# Nanobody variants against a Pseudomonadota response regulator

Target, a response regulator from Pseudomonadota (possibly a single domain): MVLDDDPFVTDLVSRELRNASYRIRVANDVDAAFELLTCHQVGVVLSDQSMPKLTGTEFLGRVKQLYPQTVRLLFSAYRNFELATAAINLGAVHHFLTKPWNPNELNQLIAQAFTTHARMAWRSPACSNELALSLCRKAPTS

Starting nanobody, numbered sequentially along the chain: QVQLVETGGGLVQPGGSLRLSCTASGFTMKSKNMTWYRQAPGKQRELVAVITRLGTFTNYTDSVRGRFTISRDNTKNMVYLQMNSLKPEDTAVYYCNVISDNSWGQGTQVTVSS

Predicted starting complex, target first:
């Protein structure tokens, strides 16, 4: 899932990932993001840091509490690097990507995040393989 | 004026049950995912449960799963938390809120002690 309040950013990310083996879900606000998280088996979340009501680190901290098996990625501007590093050290965020981003770096980070998700789901036997397979279904192109 | 009012807290023995209620005014809950949080003395506020706008899906933190049940009545603009098999570690002030909001009411105190 990609959460950014700017629909041009979420559209651009979706286009860069259009050939990926996973389904991409887009949210442009925190309520939409939590609805997707609660209604679907979301393996990876990429959240923007700078949002009007709730920061990405605050949002991902809430994701950690309710969806501990979801891999949490932060999408941050360079000047927010110190905040992103602190969020990783506190365990709220698994990794971050700076804006502007390299498309190859984005693809590699998301692929690595799904590997991490599969390992986390394995440690929860009731939902491990079936949950991961359901979340790893190929995303529709365009 | 948007307000959330929590009620139903109290003192209860371990293994007991309580039902918390949350009433909203100034907005319609139907358009919002609703949550319960709790804050124990000296701890940060933590999420407990979430319910989707129509009540079709719910989720819980691992510490309360199977013991607590979140529900909603959109016609009454209310959200509930049924708490069963209460433990001393469930002692906290409980708050309801919209998952995307940082504005808090007074909450309702739940105390579980022998």
């Amino acid at each position: 899932m990609v959460l950014d309040d700017d629909p041009f950013v979420t559209d651009l990310v979706s286009r860069e990932l259009r050939n990926a083996s996973y389904r991409i879900r887009v949210a442009n606000d925190v309520d939409a993001a939590f609805e997707l998280l609660t209604c679907h088996q979301v393996g990876v979340v990429l959240s923007d840091q700078s949002m009007p009501k709730l920061t990405g680190t605050e949002f991902l901290g809430r994701v950690k509490q309710l969806y501990p098996q979801t891999v949490r990625l932060l999408f941050s501007a360079y000047r927010n690097f110190e905040l992103a590093t602190a969020a990783i050290n506190l365990g709220a965020v698994h990794h971050f990507l700076t804006k502007p981003w390299n498309p190859n770096e984005l693809n590699q980070l998301i692929a690595q995040a799904f590997t991490t998700h599969a390992r986390m789901a394995w440690r929860s036997p009731a939902c491990s393989n079936e949950l991961a397979l359901s979340l790893c279904r190929k995303a529709p192109t365009s | 004026q948007v307000q959330l009012v929590e009620t139903g807290g109290g003192l209860v023995q371990p293994g007991g049950s309580l039902r918390l209620s949350c009433t909203a005014s100034g907005f319609t809950m139907k358009s919002k995912n609703m949550t319960w949080y709790r804050q124990a003395p000296g701890k940060q506020r933590e999420l407990v449960a979430v319910i989707t706008r129509l009540g079709t899906f719910t989720n819980y933190t691992d510490s309360v799963r199977g013991r607590f049940t979140i529900s909603r009545d959109n016609t009454k603009n209310m959200v509930y938390l049924q708490m069963n098999s209460l433990k001393p570690e469930d002692t906290a002030v409980y708050y309801c809120n919209v998952i995307s909001d940082n504005s808090w009411g007074q909450g309702t105190q739940v105390t579980v002690s022998s």

All structures and effects on binding described here were computed, and none was measured experimentally.

## 1. R53W, F57Y, T58Q and S100Y

In the starting binder's CDR2, Arg53 formed a salt bridge with target Glu35, Phe57 lay against target Thr38 and Cys39, and Thr58 grazed Thr38. In CDR3, Ser100 touched target Val30 and hydrogen-bonded to Asp31.

This variant was predicted to bind much worse than the starting design, which remained the current lead. It had no reliable modelled placement. Tryptophan cannot replace the charge pair with Glu35, one plausible cause among four changes.

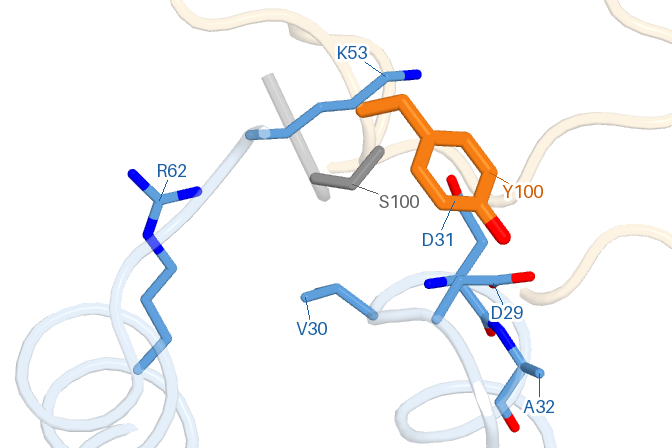
S100Y near target Val30, Asp31 and Lys53, with the old side chain in gray, the new one in orange and target residues in blue. Only one of the repeated predictions is pictured each time, with dashes for its possible hydrogen bonds; the discussion ignores those that don't recur across predictions.

## 2. K32H and R53N

Binder Lys32, in CDR1, paired with target Asp31 but also sat near the like-charged target Lys53. Binder Arg53 paired with target Glu35.

In predicted binding, the current lead held a large advantage over this variant, whose orientation was uncertain. Removing two positive charges probably left the binder poorly matched to this acidic patch.

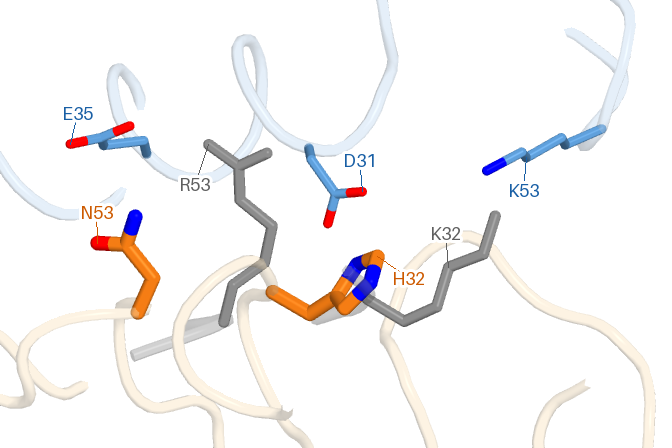
K32H and R53N with target Asp31, Glu35 and Lys53.

## 3. K32R, N33E, V98Q and S100N

All four binder positions bordered target Asp31. Lys32 formed a salt bridge with it, Asn33 hydrogen-bonded to its backbone, Val98 brushed it, and Ser100 hydrogen-bonded to it.

Set against the current lead, the variant was a far weaker predicted binder. No dependable complex emerged. Arginine preserved the charge at position 32, but binder Glu33 may have been repelled by target Asp31 and Glu35.

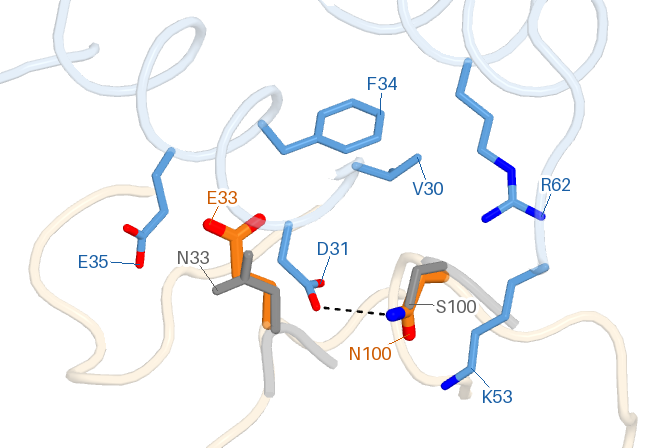
S100N and N33E with target Val30, Asp31, Phe34 and Glu35.

## 4. S100A and N102H

In the binder's CDR3, Ser100 contacted target Val30 and Asp31, while Asn102 hydrogen-bonded to target Arg62.

With these mutations, predicted affinity fell, and the starting design was kept. The binding geometry was unresolved. Alanine lacks a hydroxyl, and histidine may not reproduce the amide's bond to Arg62, so either change could have contributed.

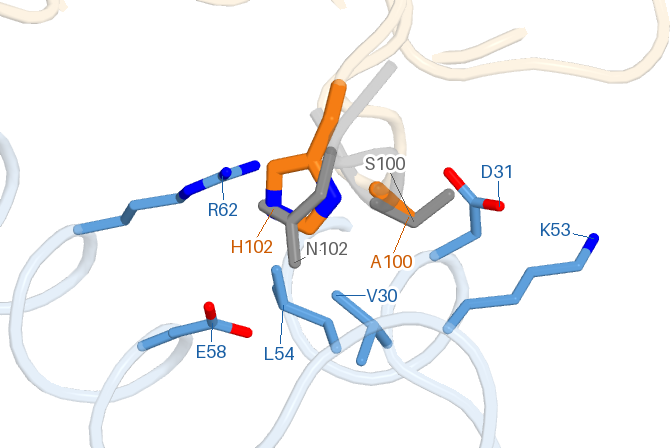
S100A and N102H with target Val30, Asp31 and Arg62.

## 5. F57R and N59D

Binder Phe57 rested on target Thr38 and Cys39. Further along CDR2, Asn59 hydrogen-bonded to the backbone of target Leu66 and touched Tyr67.

This variant was predicted to bind better and became the current lead. Arg57 lay against target Thr38 and Cys136, while Asp59 kept the contact with Tyr67 and now hydrogen-bonded to it. A carboxylate is a good acceptor for a tyrosine hydroxyl, which may explain the gain, although neither mutation was tested alone. The salt bridge from binder Lys32 to target Asp31 disappeared, suggesting that it was dispensable.

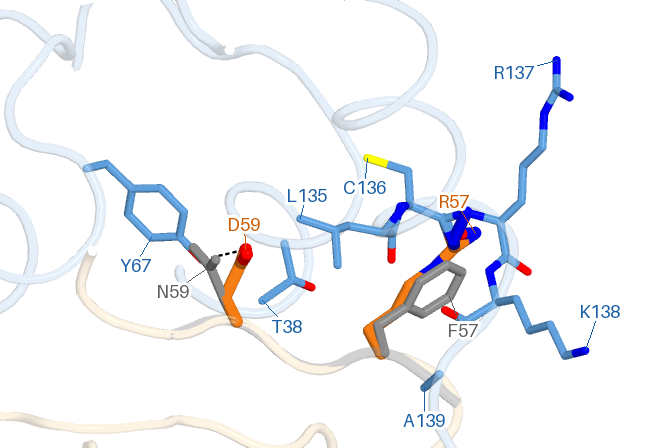
F57R and N59D with target Thr38, Tyr67 and Cys136.

## 6. R53Y and R57K

Binder Arg53 lay along target Glu35 and formed a salt bridge with it. Binder Arg57 touched target Thr38 and Cys136.

The binding prediction strongly favored the current lead. The variant could not be placed with confidence. Since lysine retained the charge at position 57, loss of the Glu35 pairing was the likelier cause.

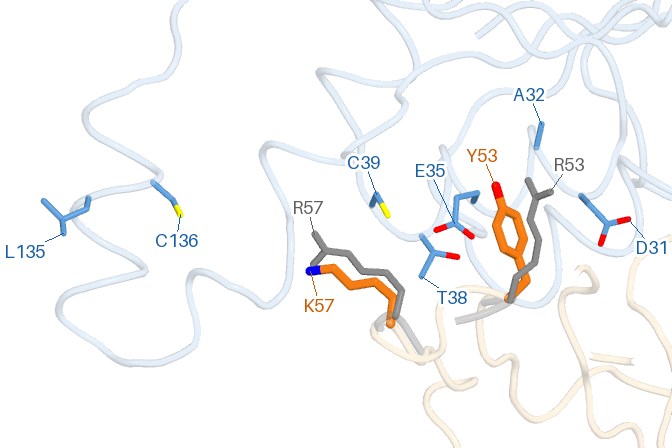
R57K and R53Y with target Glu35, Thr38 and Cys136.

## 7. G55E, T56N, I99F and S100T

In the binder's CDR2, Gly55 had no stable partner and Thr56 only skimmed target Lys138. In CDR3, Ile99 touched target Phe34 and bonded to Arg62 through its backbone, while Ser100 met target Val30 and Asp31.

Compared with the current lead, this variant was a stronger predicted binder, and all four mutations were carried forward. Phe99 kept the backbone bond and reached target Val30, Phe34, Phe59 and Arg62. Thr100 touched target Val30 and Lys53 but did not bond to Asp31. Glu55 grazed target Lys138, and Asn56 made no lasting contact.

Nearby, binder Asn33 lost its backbone-mediated bonds to Asp31 and, like binder Val50, gained contact with Phe34. Fuller coverage of this hydrophobic patch by the aromatic ring was a likely contributor, though its effect was not isolated.

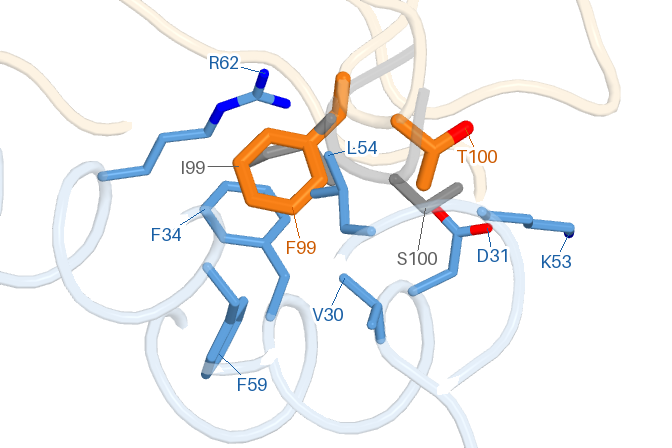
I99F and S100T with target Val30, Phe34, Lys53, Phe59 and Arg62.

## 8. V50S and R53F

Binder Val50, in CDR2, sat against target Phe34 and Leu66, and binder Arg53 still paired with target Glu35.

Introducing these mutations sharply lowered predicted affinity, so the lead was unchanged. The model settled on no clear arrangement. Serine would bring a hydroxyl to a nonpolar surface, and phenylalanine would remove the salt bridge; both were plausible penalties.

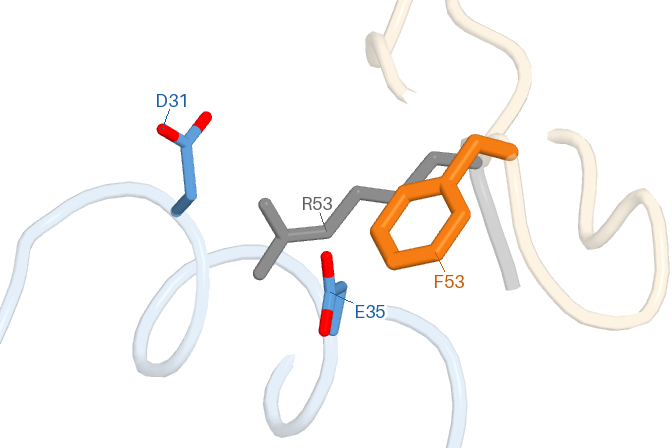
R53F with target Asp31 and Glu35.

## 9. N33E, V50L, E55D and F99M

Binder Asn33 hydrogen-bonded to target Asp31 and Glu35 and, with binder Val50 and Phe99, surrounded target Phe34. Binder Glu55 made only marginal contact with target Lys138.

The variant was predicted to bind far worse and was discarded. Its contacts could not be assigned reliably. Glutamate again brought negative charge beside two target acids, while leucine and methionine may have fitted poorly around Phe34.

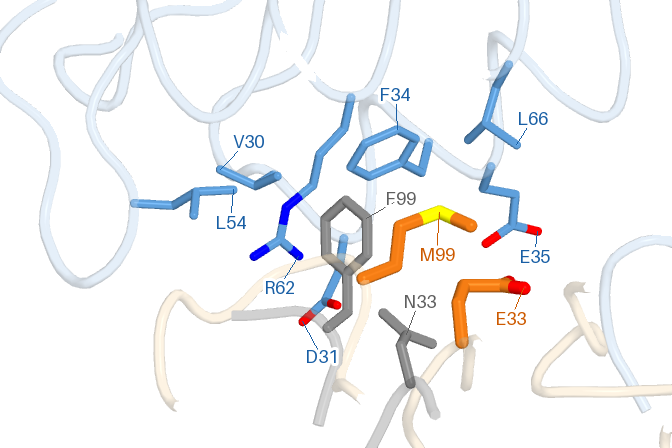
F99M and N33E with target Asp31, Phe34, Glu35 and Arg62.

## 10. R57I and N102Y

In the current lead, Arg57 touched target Cys39 and Asn102 hydrogen-bonded to target Arg62.

The predicted advantage went to the lead by a wide margin. No trustworthy complex was obtained for the variant. A bulky tyrosine may have disrupted the bond to Arg62, or the short, branched isoleucine may have suited position 57 poorly.

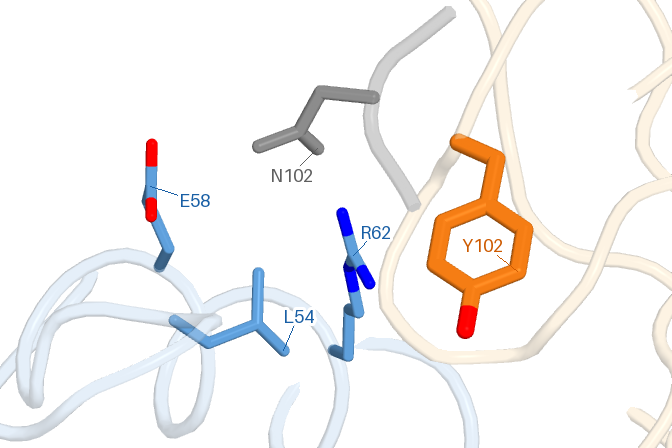
N102Y with target Leu54, Glu58 and Arg62.

## 11. N33I, T52I, R57P and D59N

Binder Asn33 contacted target Asp31, Phe34 and Glu35. Along the binder's CDR2, Thr52 lay against target Glu35 and Thr38, Arg57 against Cys39, and Asp59 hydrogen-bonded to Tyr67.

Relative to the current lead, the variant was a much weaker predicted binder and was not retained. Its position on the target was ambiguous. Proline restricts the backbone and could have distorted CDR2, but the four effects could not be separated.

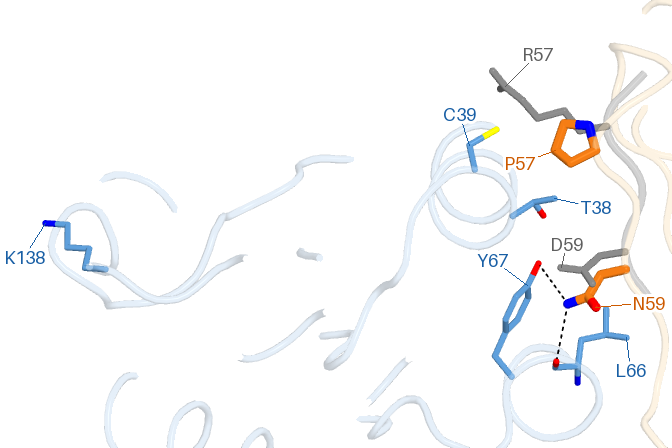
R57P and D59N with target Thr38, Cys39 and Tyr67.

## 12. F99M and N102V

Binder Phe99 spanned target Val30, Phe34, Phe59 and Arg62, and binder Asn102 hydrogen-bonded to Arg62.

Predicted affinity dropped with this pair, leaving the lead in place. Met99 kept only the Phe34 contact and the backbone bond to Arg62, and Val102 had no stable partner. Binder Asn33 and Val50 also lost contact with Phe34, with Asn33 regaining its bond to the Asp31 backbone. Flexible methionine apparently covered the patch less well than a ring, and valine's side chain cannot hydrogen-bond.

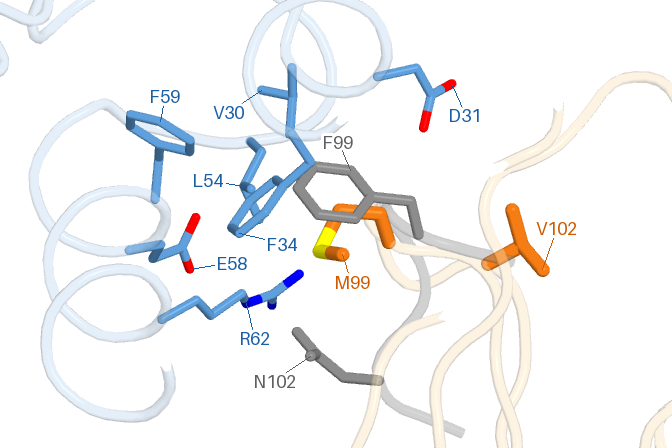
F99M and N102V with target Val30, Phe34, Phe59 and Arg62.

## 13. D59E and F99H

Binder Asp59 hydrogen-bonded to target Tyr67, while binder Phe99 covered the patch around target Phe34 and Phe59.

This variant was predicted to bind much worse, and the lead stood. The model offered no convincing orientation. Histidine's polar ring probably suited the hydrophobic patch poorly, and glutamate's extra length may have misplaced the carboxylate.

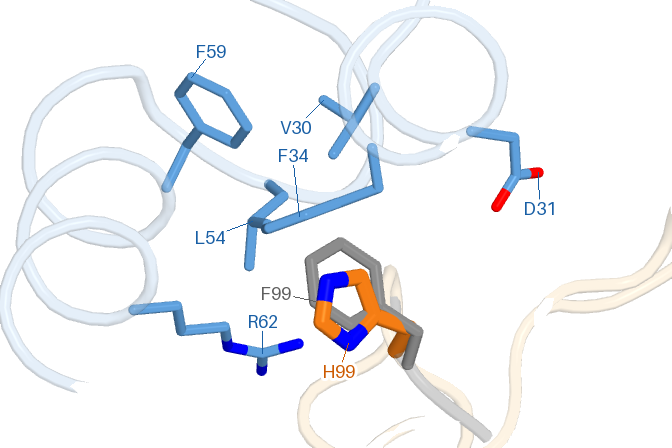
F99H with target Val30, Phe34, Phe59 and Arg62.

## 14. N33D and L54F

Binder Asn33 hydrogen-bonded to target Asp31 and Glu35, and binder Leu54, in CDR2, leaned on Glu35.

Predicted binding heavily favored the current lead over the variant, for which no consistent placement was found. Aspartate is close to asparagine in shape, so charge repulsion was a likely explanation, in line with both N33E variants. The larger Phe54 may also have contributed.

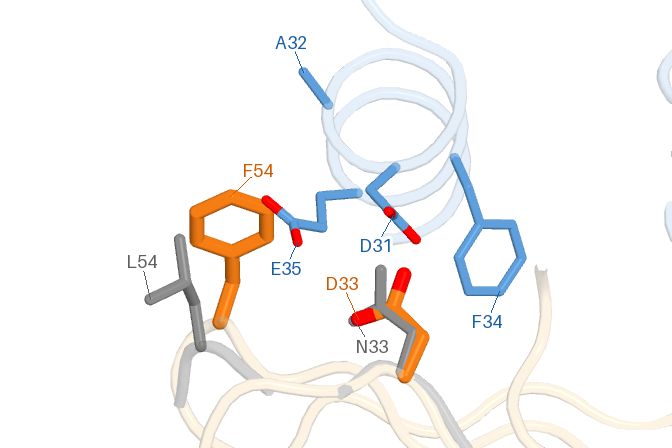
N33D and L54F with target Asp31, Phe34 and Glu35.

## 15. N33I and V50A

Binder Asn33 touched target Phe34 and bonded to the flanking Asp31 and Glu35. Binder Val50 contacted target Phe34 and Leu66.

Against the current lead, the variant was a stronger predicted binder and replaced it. Ile33 lay across target Asp31, Phe34 and Glu35, while Ala50 kept only the Phe34 contact. Binder Arg57 regained target Thr38, binder Leu54 lost contact with Glu35, and the Arg53 salt bridge persisted.

Nonpolar contact around Phe34 may have outweighed the lost hydrogen bonds, with alanine perhaps making room. N33I had also appeared in variant 11, so the poor prediction there probably reflected the accompanying mutations.

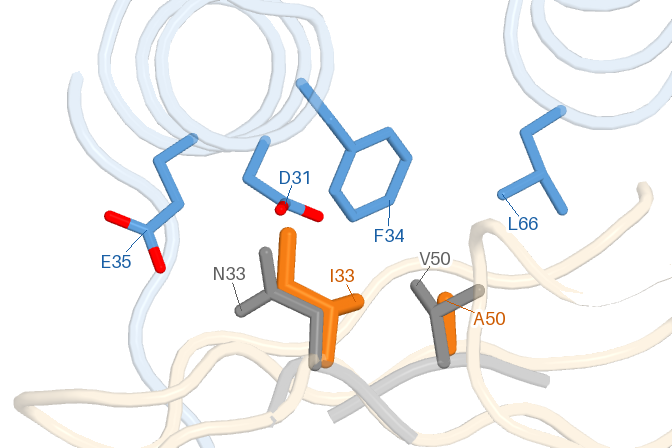
N33I and V50A with target Asp31, Phe34, Glu35 and Leu66.

## Final design and interface requirements

Variant 15 was the best design overall: QVQLVETGGGLVQPGGSLRLSCTASGFTMKSKIMTWYRQAPGKQRELVAAITRLENRTDYTDSVRGRFTISRDNTKNMVYLQMNSLKPEDTAVYYCNVFTDNSWGQGTQVTVSS

It carried N33I, V50A, G55E, T56N, F57R, N59D, I99F and S100T. It was predicted to bind far better than the starting nanobody, with moderate confidence in the modelled interface.

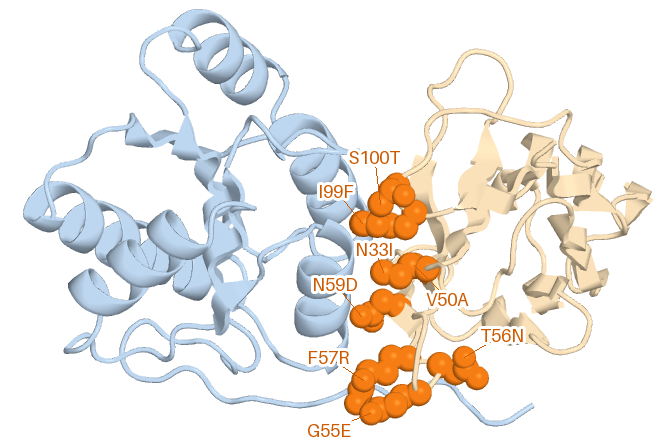
The final complex, with the target in pale blue, the binder in pale orange and side chains that differ from the start as orange spheres.

The predictions favored a nonpolar cluster around target Phe34: phenylalanine at binder position 99, also reaching target Phe59 and Arg62, with isoleucine at 33 and a small alanine at 50. Around it, they favored a positive arginine at 53 for target Glu35, aspartate at 59 for target Tyr67, and asparagine at 102 for target Arg62. Binder Thr52 and Arg57 covered target Thr38. The unchanged framework residues also took part, with Tyr37 bonding to target Arg62 and Leu47 touching Arg62, Gln65 and Leu66.

The predictions disfavored variants with an acid at binder position 33, an uncharged residue at 53, methionine or histidine at 99, or histidine, tyrosine or valine at 102. Because every variant combined mutations, these preferences were inferred from recurring patterns and modelled contacts.